A tryptophan on a loop of the target, a transferase hexapeptide repeat family phosphonate metabolism protein from Pseudomonadota, is the landmark of the site considered here. The site also includes a pair of arginines and a helical stretch rich in nonpolar side chains. All structures and binding effects described here are inferred by computation, not observed in experiments.

Target sequence: MALDSAFRERRCAKRVIIGHDVWIGHGAVIMPGVEIGHGAIIGANAVITKDVLPYTVVAGVPAKRLRMRFSDTVIQCLLEMAWWNWPLDKIYKALPDMQNLPIEVFIGKWKEHLK

Starting minibinder, 69 residues: SNFRVSSLALSEDGSSILIVFDKEFSDEEVEELVELAKKMQRDFDLTVILDVNGRIYEILEGGKVIVIN

Computed backbone of the complex, before any changes:
């Protein structure tokens, strides 16, 4: 009982935090305490030992950054838009644009303005 | 829309979408989600992956549904 409680407390103290819009390849291992930023892509069988920045592709053992998915400006816009938080019916309407528009055009079309 | 989504991801090439729900749904609600996912698959030519009630449903072309544990 006491040993079980201590083990549970130690395991809970080092969480993995995974953002939205994240794809994790089959067989990937994420070490305790790591945060995976929104939009990251984790390669198959990768071993993730450090935090992964938003919209970053990583792979390997230990995982290394392969590339950023978009420019810093685009990444910041996507993080501000946080489209994964939109109501589902809005996401449904936006999907064709997410699939087919250049990312900058998508951002321009769907970013809210104050008028 | 009738369902609250806990997490969403669109694959880099736009061909797949992952939809995660953290709360439990009844069998009837899961059937509704699967039918909605089939409509999504047809409407957007997407593979739709549902993570609901601890199960993964992969909705493929032609309305084929694969349950993955």
């Amino acid at each position: 009982m006491a040993l079980d409680s201590a083990f549970r407390e130690r395991r809970c103290a080092k969480r993995v935090i995974i953002g939205h819009d994240v794809w994790i390849g089959h067989g990937a291992v994420i070490m305790p305490g790591v945060e995976i930023g929104h939009g990251a892509i984790i390669g198959a069988n990768a071993v993730i030992t450090k935090d992964v920045l938003p919209y970053t592709v990583v792979a390997g053992v230990p995982a290394k950054r392969l590339r950023m998915r978009f420019s810093d400006t685009v990444i910041q816009c996507l993080l501000e838009m946080a489209w994964w938080n939109w109501p589902l019916d809005k996401i449904y309407k936006a999907l064709p644009d997410m699939q087919n528009l250049p990312i900058e055009v998508f951002i321009g079309k769907w970013k809210e303005h104050l008028k | 829309s009738n369902f609250r989504v806990s997490s969403l991801a669109l694959s880099e090439d736009g061909s797949s979408i992952l939809i995660v729900f953290d709360k439990e749904f009844s069998d009837e609600e899961v059937e509704e989600l699967v039918e909605l996912a089939k409509k999504m698959q047809r409407d957007f030519d997407l593979t739709v992956i549902l993570d609901v009630n601890g199960r993964i449903y992969e909705i493929l072309e032609g309305g084929k549904v694969i349950v993955i544990n």

The binder's first strand, through L8, A9 and L10, runs along the target loop from D21 to that tryptophan, W23. The binder's first helix faces target Y92, L95 and P96. Each mutant is made from, and compared with, the best design so far, called the working design.

## Mutant 1: position 9

A9->Q is expected to weaken binding greatly. The alanine, on the binder's first strand, sits against target D21, V22 and W23, whereas the mutant cannot be placed with confidence. Glutamine may be too long for this spot.

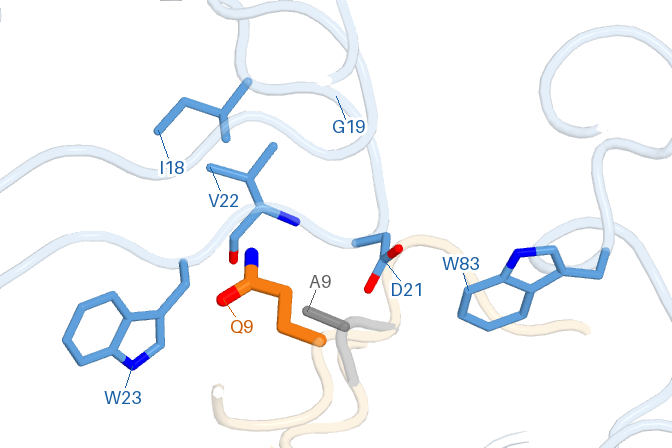
A9->Q near target D21, V22 and W23, with the old side chain gray, the new one orange and target residues blue. Throughout, dashed lines are the polar contacts of just the one model drawn; the text follows the consensus of the predictions, so the two can differ.

## Mutant 2: positions 9 and 12

A9->Q + E12->A is likely a major setback. The added substitution removes a binder loop glutamate that touches target I41 and forms salt bridges with R67 and R69. No reliable complex emerges, but that is already true of A9->Q alone, so the effect of losing the charge cannot be judged.

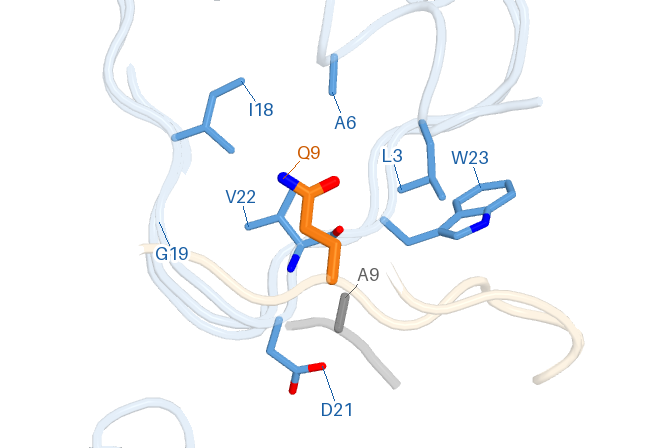
A9->Q beside target G19, D21, V22 and W23.

## Mutant 3: positions 10 and 36

L10->W + L36->Y in the binder is expected to lower affinity sharply. Binder L10 hydrogen-bonds through its backbone to target D21 and W23 and rests on M98, while L36, on the binder's helix, has no steady partner. The mutant's placement is uncertain, and either larger ring could be responsible.

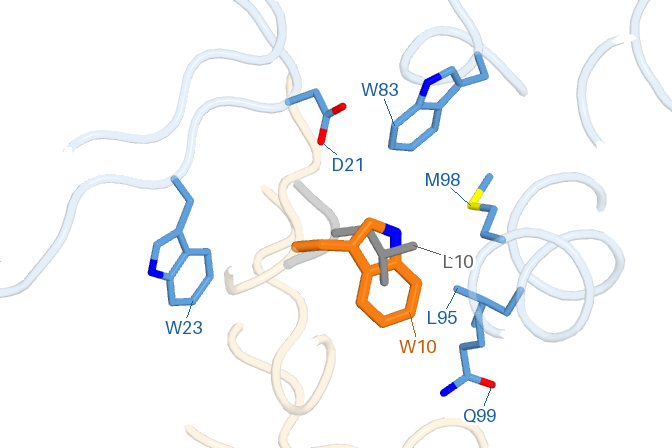
L10->W among target D21, W23, L95 and M98.

## Mutant 4: position 44

The model suggests that F44->Y leaves affinity lower than before. This phenylalanine on the binder's helix lies against target Y92, L95 and P96, its backbone hydrogen-bonded to Q99. Tyrosine adds only a hydroxyl, and without a dependable structure the loss goes unexplained. The starting sequence remains the working design.

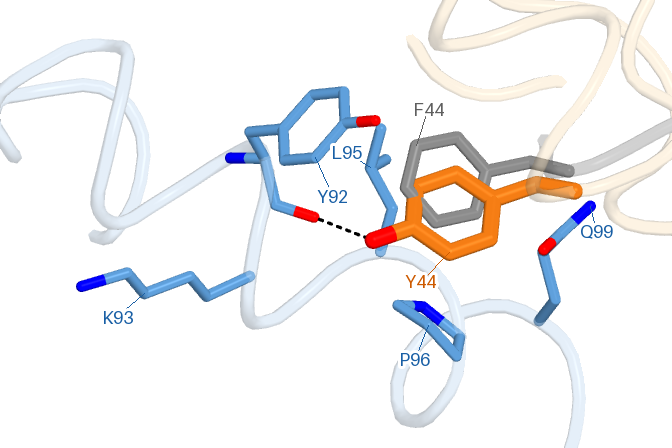
F44->Y near target Y92, L95, P96 and Q99.

## Mutant 5: positions 8 and 18

For L8->I + L18->F, the predicted effect on binding is strongly favorable. Binder I8 keeps leucine's backbone hydrogen bond with target D21 and its contacts with W83, W84 and I91. F18, on the binder's second strand, still meets target W23. The binder's helix gains packing, with L36 against target L88 and Y92, and K39 against Y92.

Isoleucine's beta-branching suits a strand, and phenylalanine may pair well with tryptophan, but this mutant cannot apportion the credit. Both substitutions enter the working design.

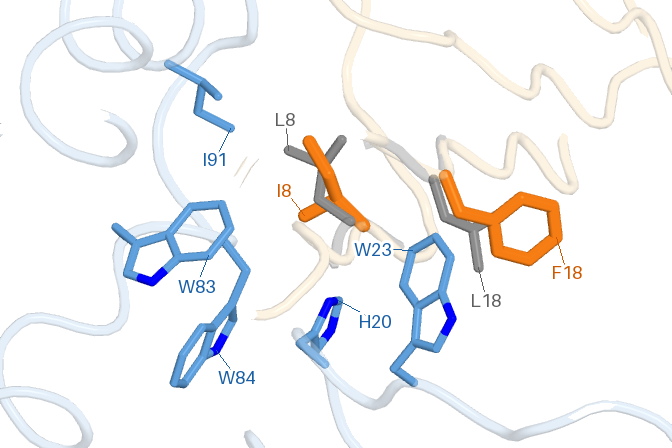
L8->I + L18->F with target W23, W83, W84 and I91.

## Mutant 6: positions 6 and 44

With S6->K + F44->Y, predicted affinity is much diminished relative to the working design. Position 6, on the binder's first strand, only grazes target H20 as either residue. Binder Y44 keeps phenylalanine's contacts and adds a hydrogen bond to the backbone of target Y92. These contacts do not explain the loss, and the pair is discarded.

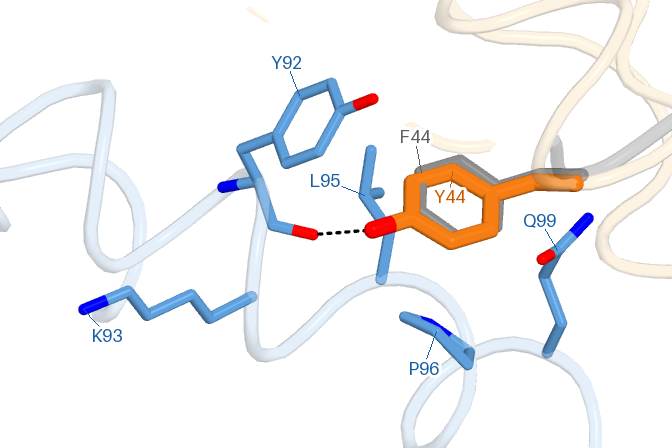
F44->Y alongside target Y92, K93, L95 and P96.

## Mutant 7: position 10

L10->W alone is expected to weaken binding severely. The binder's leucine fits against target M98 with its backbone bonded to D21, but tryptophan yields no trustworthy arrangement. Its bulky ring plausibly pushes the strand away from the target loop.

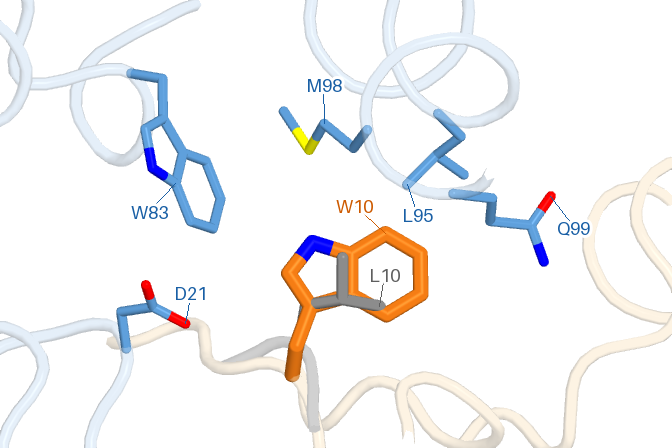
L10->W near target D21, W83, L95 and M98.

## Mutant 8: position 36

L36->Y is likely a wash. Tyrosine preserves leucine's packing against target L88 and Y92 and adds a hydrogen bond to D89. Elsewhere, binder D43 gains packing against target Y92, while binder M40 loses target L88. These changes may cancel, and the working design keeps L36.

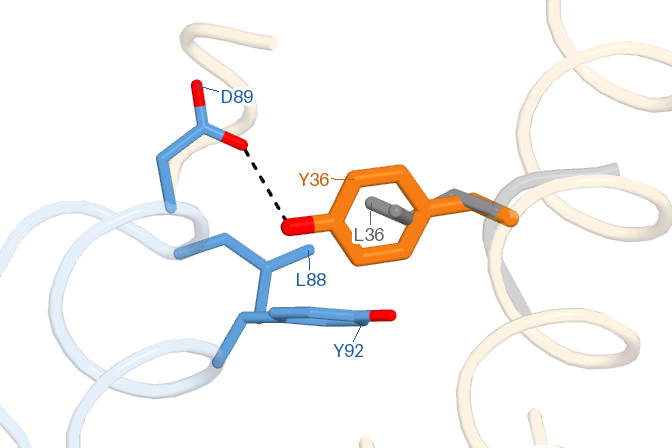
L36->Y with target L88, D89 and Y92.

## Mutant 9: position 8

I8->L in the binder is expected to lower affinity substantially. The restored leucine still bonds to target D21 and touches W83 and I91, but it loses W84, and new packing of binder D43 against target Y92 does not compensate. Because binder F18 remains, this reversion isolates the value of isoleucine. The two residues are isomers, so shape or strand preference probably makes the difference.

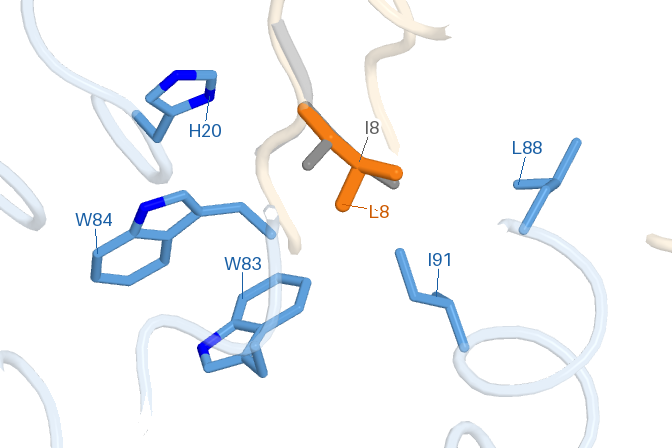
I8->L among target W83, W84, L88 and I91.

## Mutant 10: position 12

The model suggests that E12->A leaves affinity far lower than before. The salt bridges to target R67 and R69 disappear, and alanine merely brushes W23 and I41. Binder F18 also loses contact with target W23. The glutamate appears both to complement the positive patch and to steady nearby packing.

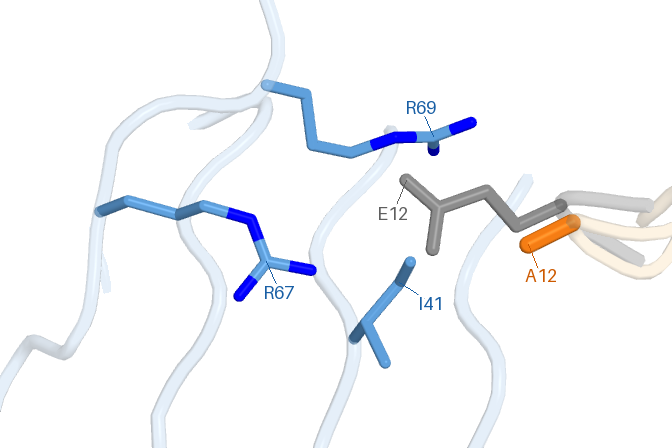
E12->A facing target I41, R67 and R69.

## Mutant 11: positions 8 and 10

For I8->F + L10->V, the computed verdict on binding is strongly unfavorable. The original strand residues engage target W83, W84 and I91, and M98, respectively, whereas the mutant has no well-defined position. Phenylalanine may crowd the tryptophans, or valine may fall short of the methionine, but the effects cannot be separated.

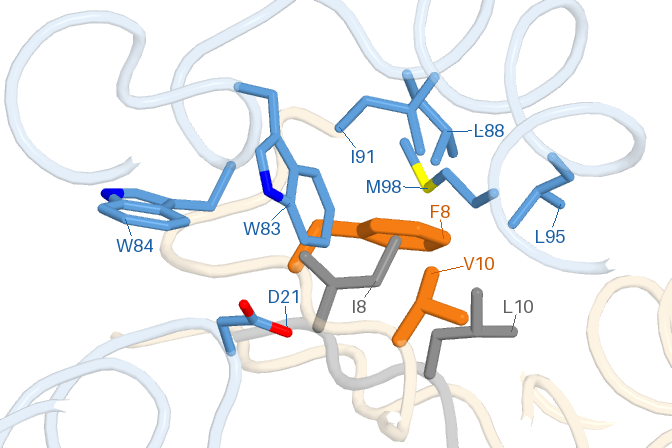
I8->F + L10->V with target W83, W84, I91 and M98.

## Mutant 12: position 46

With L46->Q, predicted affinity falls far below that of the working design. The leucine, in a binder loop, leans on target Q99, and no convincing complex is found without it. A polar amide may be a poor replacement for its nonpolar surface, either at the interface or within the binder's own fold.

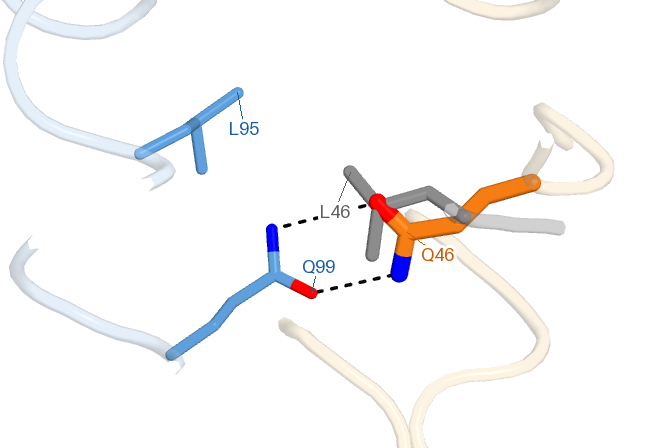
L46->Q near target L95 and Q99.

## Mutant 13: position 39

K39->I is expected to weaken binding greatly. This lysine on the binder's helix both lies against target Y92 and hydrogen-bonds to it. Isoleucine lacks the reach and the amino group, a plausible cause, although the mutant's structure is too uncertain to confirm it.

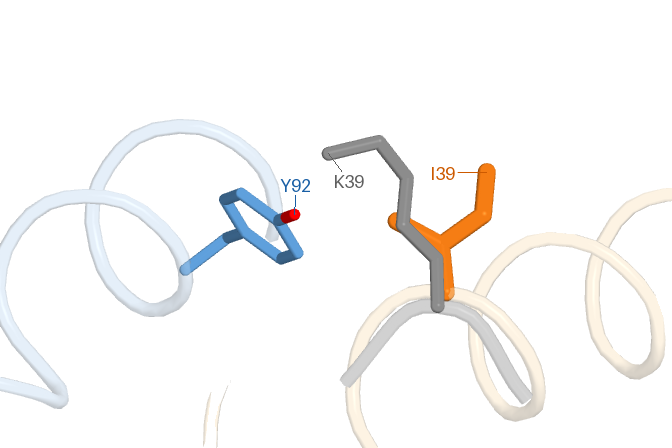
K39->I beside target Y92.

## Mutant 14: positions 8 and 9

I8->H + A9->F is likely a severe setback. A polar ring replaces the isoleucine facing target W83, W84 and I91, and a bulky ring replaces the alanine against target D21 and W23. The mutant cannot be positioned reliably, and either substitution could disturb the strand's fit.

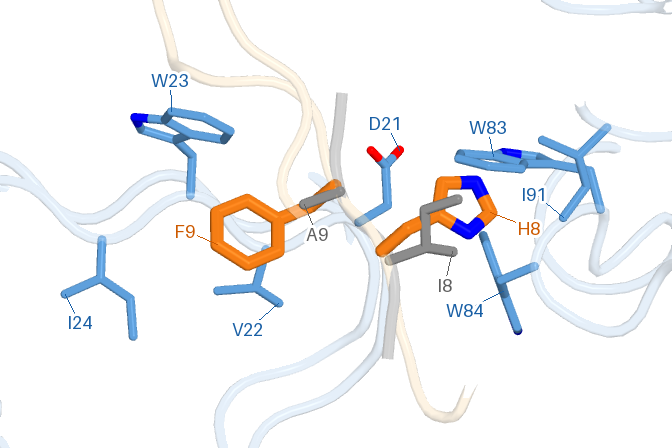
I8->H + A9->F, laid onto the earlier design's pose, near target D21, W23, W83 and W84.

## Mutant 15: position 44

F44->Q in the binder is expected to lower affinity. Glutamine touches target P96 and Q99 but gives up the packing against Y92 and L95 and the backbone hydrogen bond to Q99. Although binder R4 gains contacts with target N85 and P87, these apparently cannot make up for the missing aromatic ring.

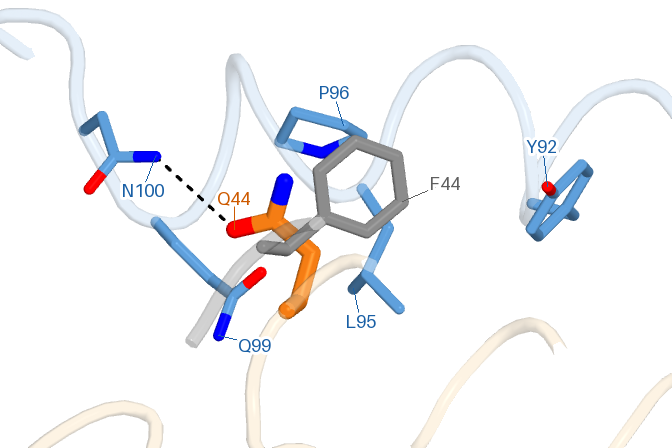
F44->Q with target Y92, L95, P96 and Q99.

## Mutant 16: positions 10 and 44

The model suggests that L10->D + F44->K leaves affinity much lower than before. Charges replace the nonpolar side chains that meet target M98 and the patch of Y92, L95 and P96, and no credible complex results. Burying either charge would probably be costly, though their shares are unknown.

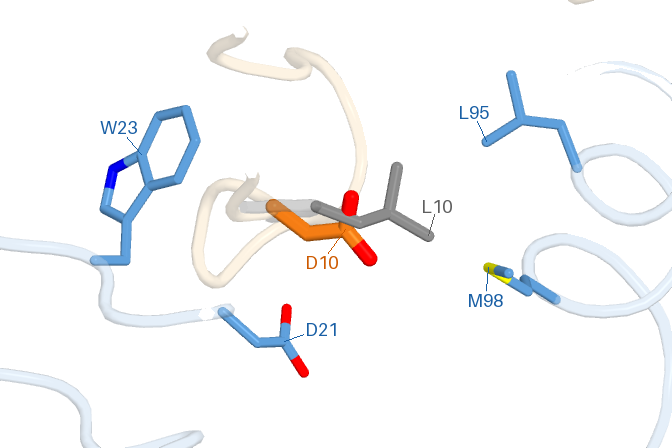
L10->D, laid onto the earlier design's pose, near target D21, W23, L95 and M98.

## Mutant 17: position 44

For F44->Y alone, the predicted effect on binding is favorable. Tyrosine retains the contacts with target Y92, L95, P96 and Q99 and adds a hydrogen bond to the Y92 backbone. Binder R4 also gains a hydrogen bond to the backbone of target N85 and packing against P87. Y44 joins the working design.

The same substitution is unfavorable in mutant 4, so its benefit seems to depend on the interface formed with binder I8 and F18. Mutant 6 differs from this one only by S6->K, which implicates the lysine in that loss.

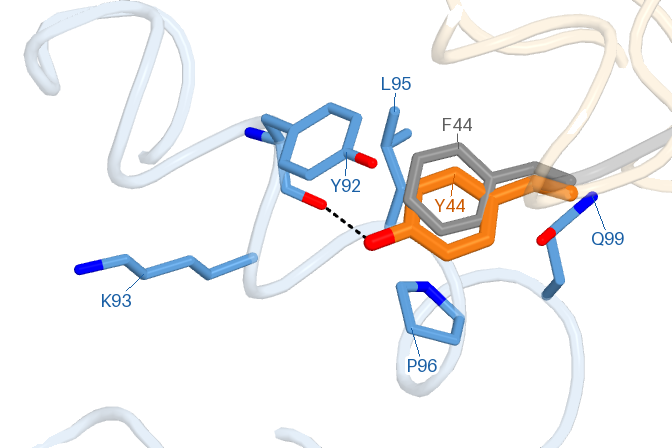
F44->Y next to target Y92, L95, P96 and Q99.

## Mutant 18: positions 10 and 36

With L10->W + L36->Y, predicted affinity is greatly diminished relative to the working design. Binder L10 meets target M98, and binder L36 meets target L88 and Y92, but the mutant's contacts are unresolved. Mutants 7 and 8 point to the tryptophan as the likelier cause.

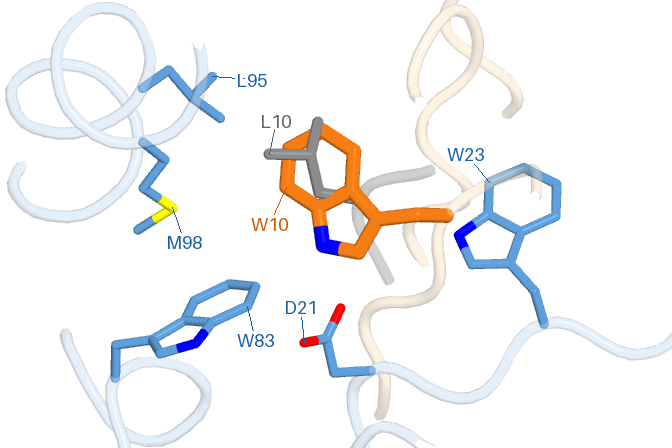
L10->W, laid onto the earlier design's pose, among target D21, W23, L95 and M98.

## What the predictions favor

The best design overall is mutant 17, which carries L8->I + L18->F + F44->Y. It has a confidently modelled interface and is predicted to bind far better than the starting design.

Final sequence: SNFRVSSIALSEDGSSIFIVFDKEFSDEEVEELVELAKKMQRDYDLTVILDVNGRIYEILEGGKVIVIN

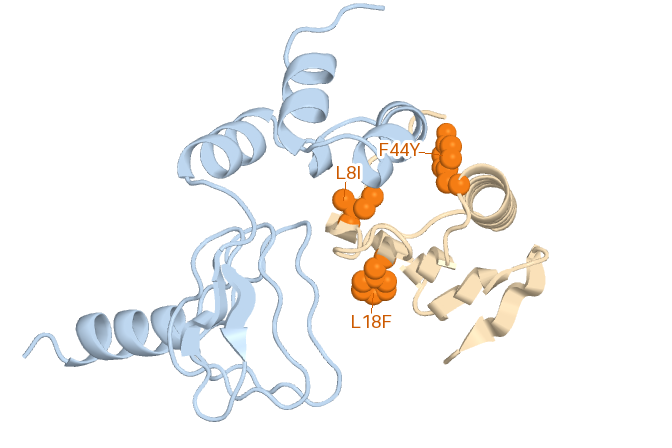
The whole final complex, with the target pale blue, the binder pale orange and side chains that differ from the start as orange spheres.

The predictions favor a binder strand that hydrogen-bonds through its backbone to target D21 and carries closely fitted side chains. These are isoleucine at position 8 for target W83, W84 and I91, a small alanine at 9 beside target W23, and leucine at 10 for target M98. An acidic residue at 12 should face target R67 and R69. Binder F18 lies against target W23, though its separate benefit is not established.

On the binder's helix, the predictions favor lysine at 39 for target Y92 and an aromatic ring at 44, preferably tyrosine once I8 and F18 are present. Position 36 accepts leucine or tyrosine, and loop position 46 prefers leucine to glutamine. The changes to avoid in the binder are added bulk at 9 or 10, leucine at 8, lysine at 6, isoleucine at 39, and loss of the charge at 12 or the ring at 44.